The target is a NUDIX domain-containing protein from Streptococcus gallinaceus.

Target sequence: MRATVIILDESERYAIAIGRMKNGRSYLVWPGGRIEEGETPEQAAVREIQEELAISLEMSSLEQLEATAEGMTFLAATKLQRQPLEIGGEERERMTEYNAYQPYWQELAHLDQVSIFPLISLERIKKK

Starting nanobody, numbered sequentially: EVQLVESGGGLVQAGGSLRLSCVASGIDHGLIFPAWYRQPPGNERDWVATILGRYKNYADSVKGRFTVSRDNAKNTLYLQMNSLEPEDTATYYCWDFSSMIWGQGTLVTVSS

All structures and binding changes described here are computational predictions, not experimental observations.

## S99R/M100G

Predicted affinity increases greatly with S99R/M100G in CDR3. Binder R99 lies against target H110 and makes a backbone hydrogen bond to Q113, which the serine only grazed. G100 gives up methionine's packing on target V114. Binder S98 also gains a backbone hydrogen bond to target Q106, while binder H29 leaves Q106 and D28 no longer sits near the like-charged target E107. Glycine may let the loop settle closer, though neither swap is tested alone. This variant becomes the reference.

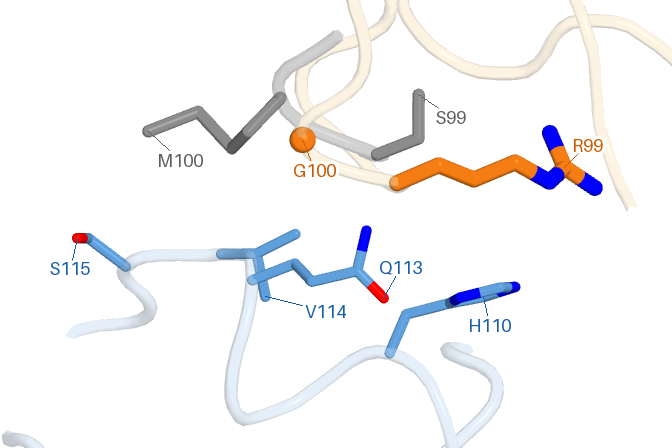
S99R/M100G beside target H110, Q113, V114 and S115, with old side chains gray, new ones orange and target residues blue. These views use one predicted model apiece and draw its polar contacts as dashes; the description keeps to bonds found in a majority of the models.

## T50H

T50H in CDR2 is computed to be strongly unfavorable. The histidine keeps threonine's contact with target M21 and adds a hydrogen bond to S26, but binder F33 loses its packing on target R20. The larger ring probably crowds its neighbors, so T50 stays.

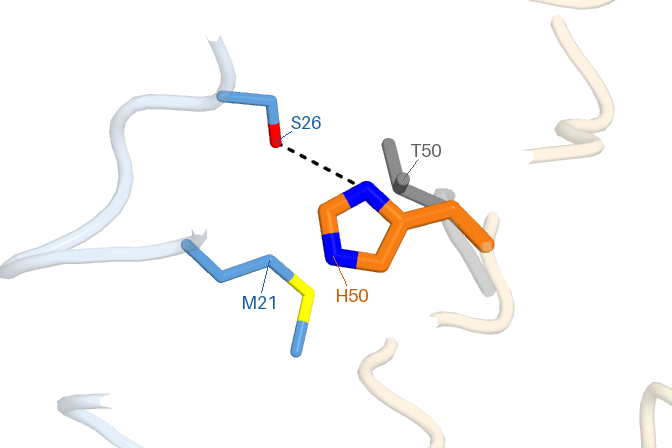
T50H with target M21 and S26.

## K56T

K56T leaves predicted affinity essentially unchanged. Lysine and threonine both only brush target M21, which suggests that the long, charged side chain contributes little at this edge of CDR2. The swap is not kept here.

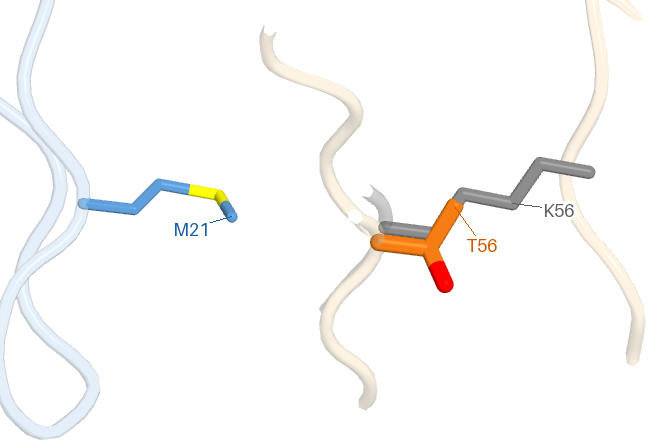
K56T near target M21.

## Y55V

The CDR2 swap Y55V is computed to be roughly neutral. Tyrosine rests on target M95, T96, E97 and A100, whereas valine meets M21, E97, Y98 and A100. Binder L52 also loses contact with target Y101. The new packing seems to offset what is lost, so an aromatic ring appears dispensable. The reference keeps Y55.

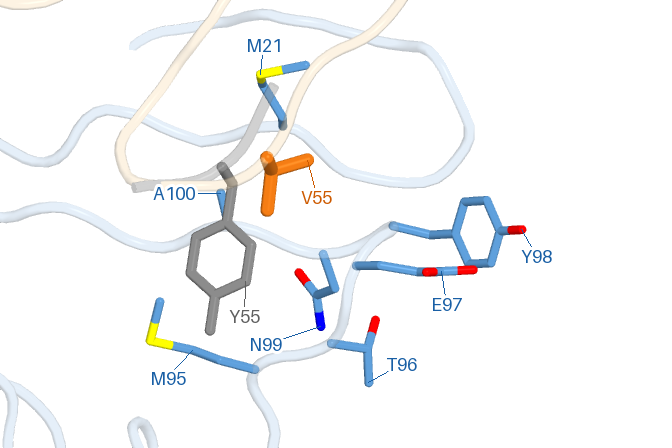
Y55V with target M21, M95, T96, E97, Y98 and A100.

## L52E

With L52E, predicted affinity decreases sharply. This CDR2 leucine nestles against G19, R20, M21, Y101 and Q102 on the target's strands. The glutamate variant cannot be placed reliably, so its contacts are unknown. Burying a carboxylate where leucine fits is likely costly, even with target R20 nearby. L52 is retained.

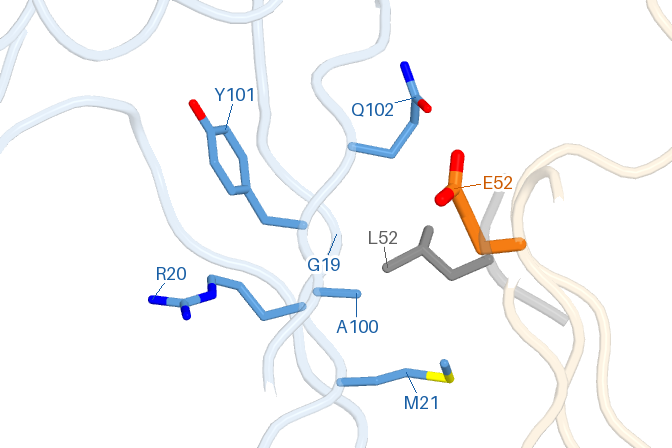
L52E laid onto the reference pose, with target G19, R20, M21, A100, Y101 and Q102.

## G30D/N57S

G30D/N57S makes little difference to predicted affinity. Position 30 in CDR1 has no consistent target contact as either residue, and CDR2 S57 touches target M21 as the asparagine did. Binder D28 regains a hydrogen bond to target Y14 but again approaches the like-charged E107, effects that may cancel. The reference is unchanged.

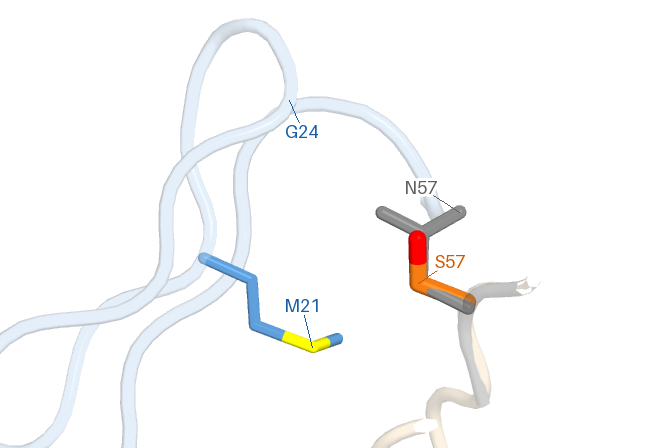
N57S beside target M21 and G24.

## G100V

Predicted affinity decreases steeply with G100V. Valine packs on target Q113 and V114, which glycine only skims, but binder R99 loses both its contact with target H110 and its backbone hydrogen bond to Q113. A side chain here plausibly holds CDR3 out of position, consistent with that bond being absent when position 100 was methionine. G100 stays.

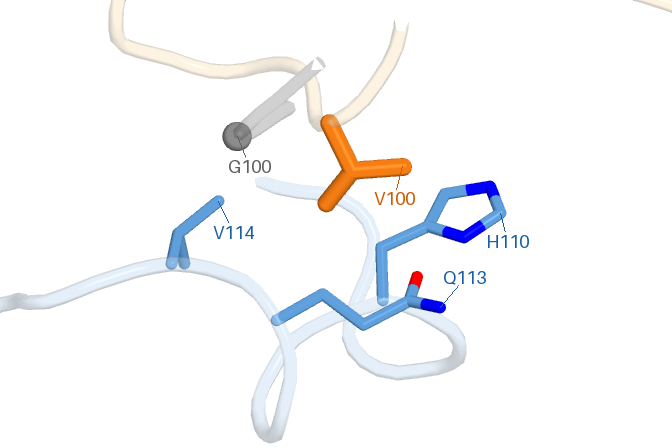
G100V with target H110, Q113 and V114.

## G53N/K56T/N57S

G53N/K56T/N57S in CDR2 is computed to be favorable. Binder N53 packs against target Q102 and hydrogen-bonds to it, where glycine hardly reached. T56 lightly touches target M21 and E97, and S57 maintains the M21 contact. Since K56T and N57S appeared in neutral variants earlier, G53N is the likeliest contributor, but it is not isolated. All three swaps enter the reference.

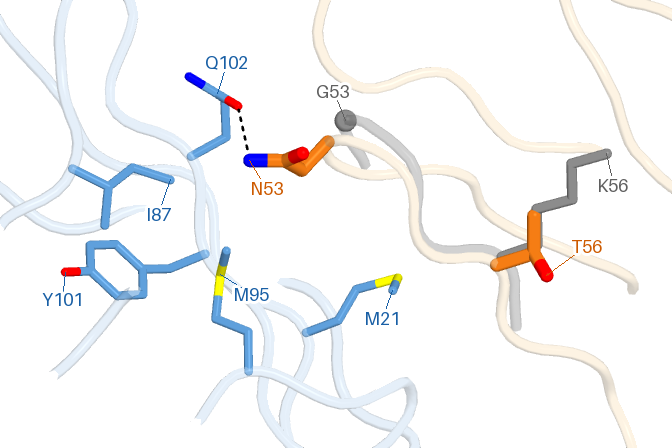
G53N and K56T with target M21, I87, M95, Y101 and Q102.

## D28S/T56Y/F97L

The combination D28S/T56Y/F97L is computed to be unfavorable. In CDR1, S28 loses aspartate's faint contact with target Y14, and in CDR2, Y56 only grazes target E97. CDR3 L97 touches target Y27 and L28 as well as S26, phenylalanine's partner. However, the backbone hydrogen bonds from binder S98 to target Q106 and from R99 to Q113 both disappear. A shifted CDR3 could explain the loss, though no single swap can be blamed. None is kept.

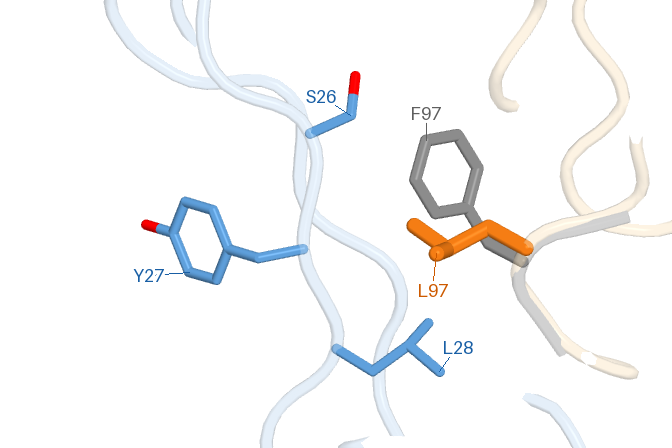
F97L against target S26, Y27 and L28.

## H29V/T56D/G100E

H29V/T56D/G100E, spanning all three CDRs, greatly decreases predicted affinity. The original residues make only light contacts: H29 with target Y14 and R82, T56 with M21 and E97, and G100 with Q113 and V114. No dependable pose emerges for the variant. Glutamate may obstruct CDR3 as valine seemed to, and D56 may repel target E97, but these effects cannot be separated. The reference stands.

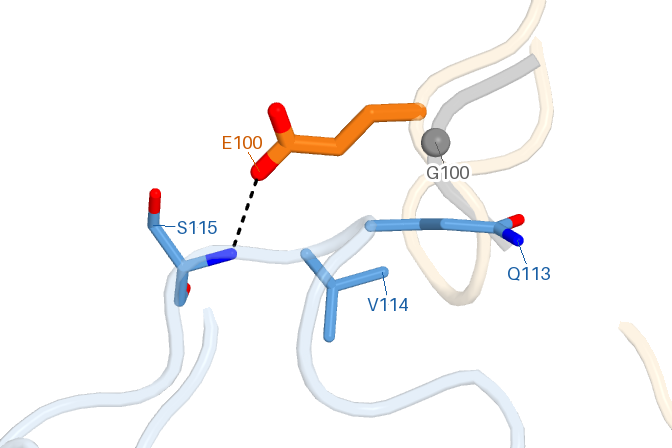
G100E near target Q113, V114 and S115.

## S98A

S98A in CDR3 increases predicted affinity. Alanine, like serine, packs on target Y104 and makes a backbone hydrogen bond to Q106, so the contacts do not explain the gain. One possibility is that a methyl group suits the tyrosine surface better than a hydroxyl that must shed water. A98 joins the reference.

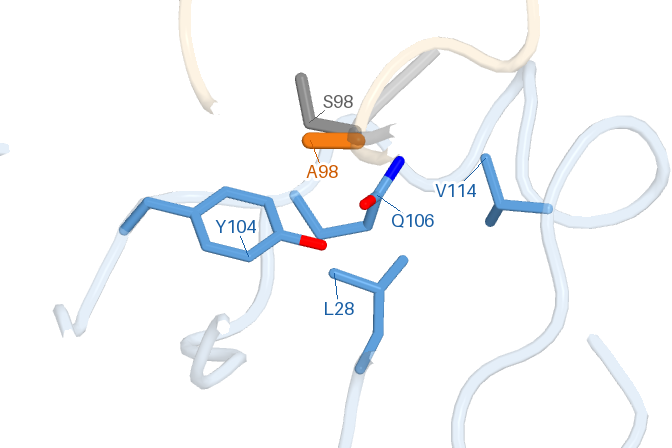
S98A with target L28, Y104, Q106 and V114.

## F33H

For F33H in CDR1, predicted affinity decreases. Phenylalanine covers target G19, R20, S26 and L28. Histidine adds a hydrogen bond to S26 but no longer reaches L28, and binder R99 loses its backbone bond to target Q113. The patch seems to prefer the larger, nonpolar ring, and F33 remains.

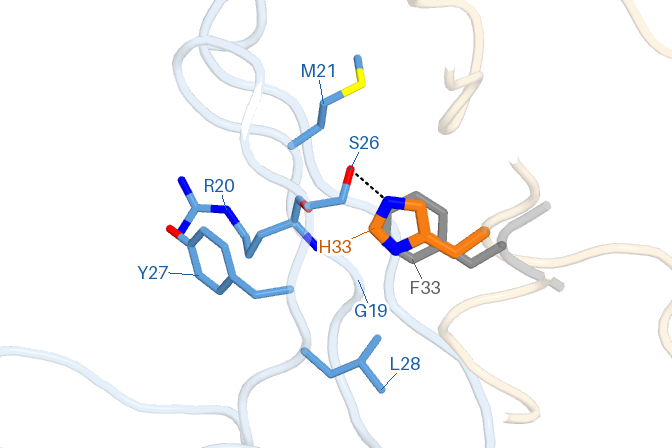
F33H with target G19, R20, M21, S26, Y27 and L28.

## Y55H/S57Y

Y55H/S57Y is computed to be highly unfavorable. Binder Y55 packs on target M95, T96, E97 and A100 and hydrogen-bonds to the M95 backbone, whereas H55 makes no lasting contact. Y57 extends beyond serine's partner, target M21, to E97 and hydrogen-bonds to the T96 backbone. Binder W47 also reaches M21, but the hydrogen bonds from N53 to target Q102 and from R99 to Q113 are lost. Because valine was tolerated at 55, the cause may be histidine's polarity or displacement by the bulky Y57 rather than loss of tyrosine itself. Neither swap is kept.

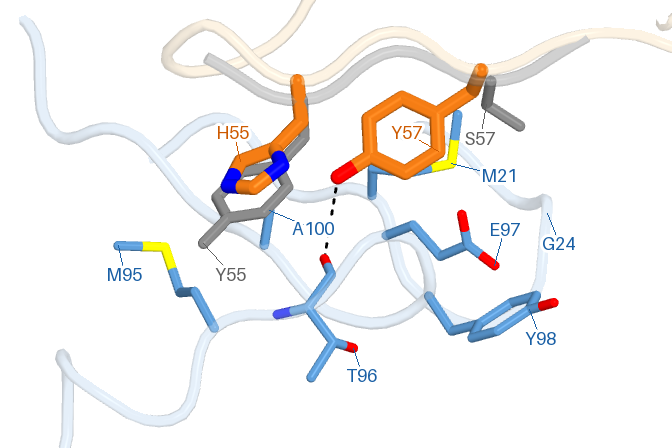
Y55H/S57Y with target M21, G24, M95, T96, E97, Y98 and A100.

## F97S/R99A

A large decrease in predicted affinity follows F97S/R99A in CDR3. S97 loses phenylalanine's packing on target S26 and only brushes L28 and V114. A99 makes glancing contact with target H110, Q113 and V114, without the backbone hydrogen bond to Q113. Alanine has the same backbone groups, so the large side chains probably help position the loop, although their shares are unknown. F97 and R99 stay.

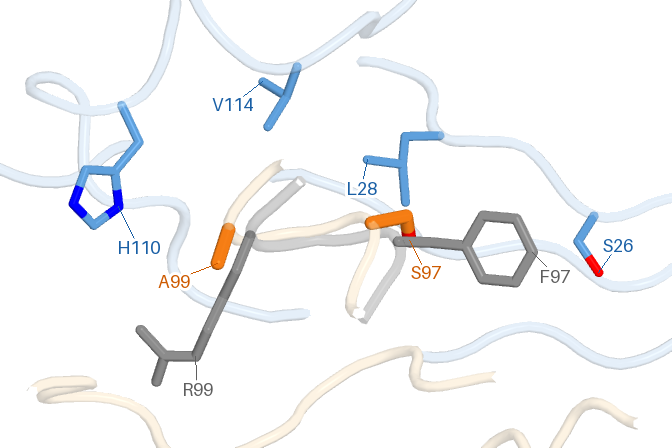
F97S/R99A with target S26, L28, H110 and V114.

## N53D

Predicted affinity holds about level with N53D. Aspartate loses asparagine's hydrogen bond to target Q102 and only grazes that residue. The bond therefore appears nonessential, which cautions against crediting it with the earlier CDR2 gain. The reference keeps N53.

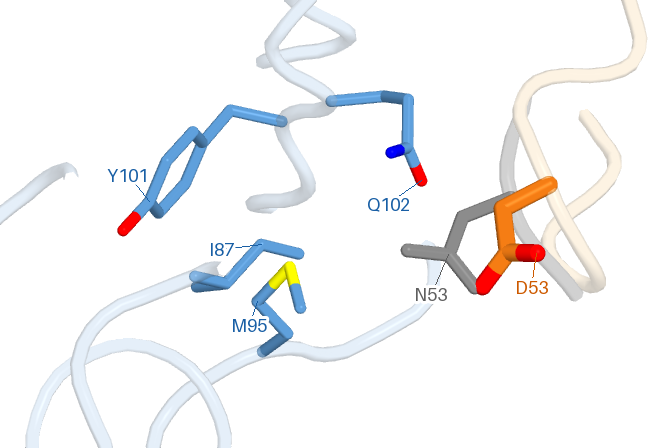
N53D with target I87, M95, Y101 and Q102.

## L52N

L52N is computed to be very unfavorable. Leucine's packing on target G19, R20, M21, Y101 and Q102 gives way to a complex that cannot be modelled with confidence. Asparagine is uncharged and close to leucine in size, so together with L52E this points to a need for nonpolar character. L52 is kept.

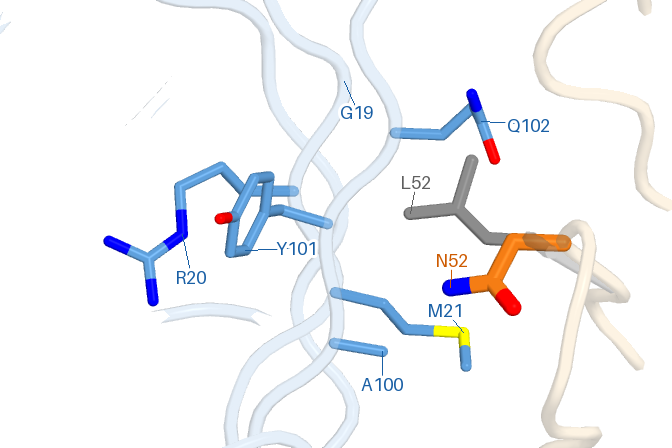
L52N laid onto the reference pose, with target G19, R20, M21, A100, Y101 and Q102.

## Final design

The best design carries G53N/K56T/N57S/S98A/S99R/M100G. Its predicted affinity is far higher than that of the starting nanobody, and its interface is modelled with confidence.

Final sequence: EVQLVESGGGLVQAGGSLRLSCVASGIDHGLIFPAWYRQPPGNERDWVATILNRYTSYADSVKGRFTVSRDNAKNTLYLQMNSLEPEDTATYYCWDFARGIWGQGTLVTVSS

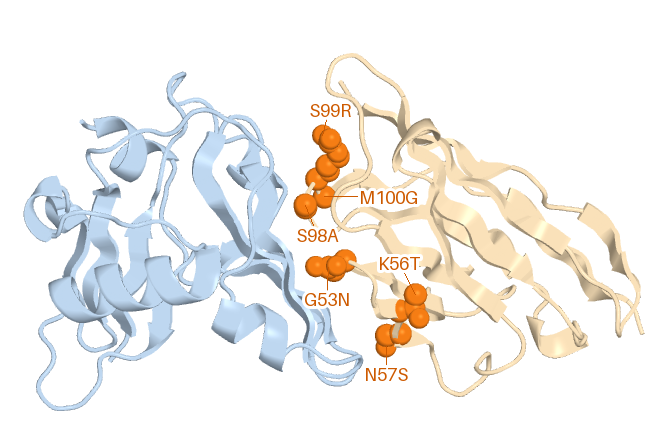
The final complex, with the target pale blue, the binder pale orange and side chains that differ from the start as orange spheres.

## What the predictions favor

The predictions favor nonpolar packing on the target's strands, with binder L52 against G19, R20, M21, Y101 and Q102, and binder F33 against G19, R20, S26 and L28. Polar replacements are computed to be unfavorable at both positions. Beside target M21, the compact binder T50 is preferred to histidine.

In CDR3, they favor an arrangement that allows backbone hydrogen bonds to target Q106 and Q113: alanine at 98 against target Y104, glycine at 100, and the large F97 and R99, whose individual contributions are unresolved. Added bulk at 100 is best avoided.

The rest of CDR2 is more permissive, accepting tyrosine or valine at 55, asparagine or aspartate at 53, lysine or threonine at 56, and asparagine or serine at 57. New contacts that disturb existing ones should be avoided: the variants gaining a hydrogen bond to target S26 or T96 all lose contacts elsewhere, and their predicted affinity decreases.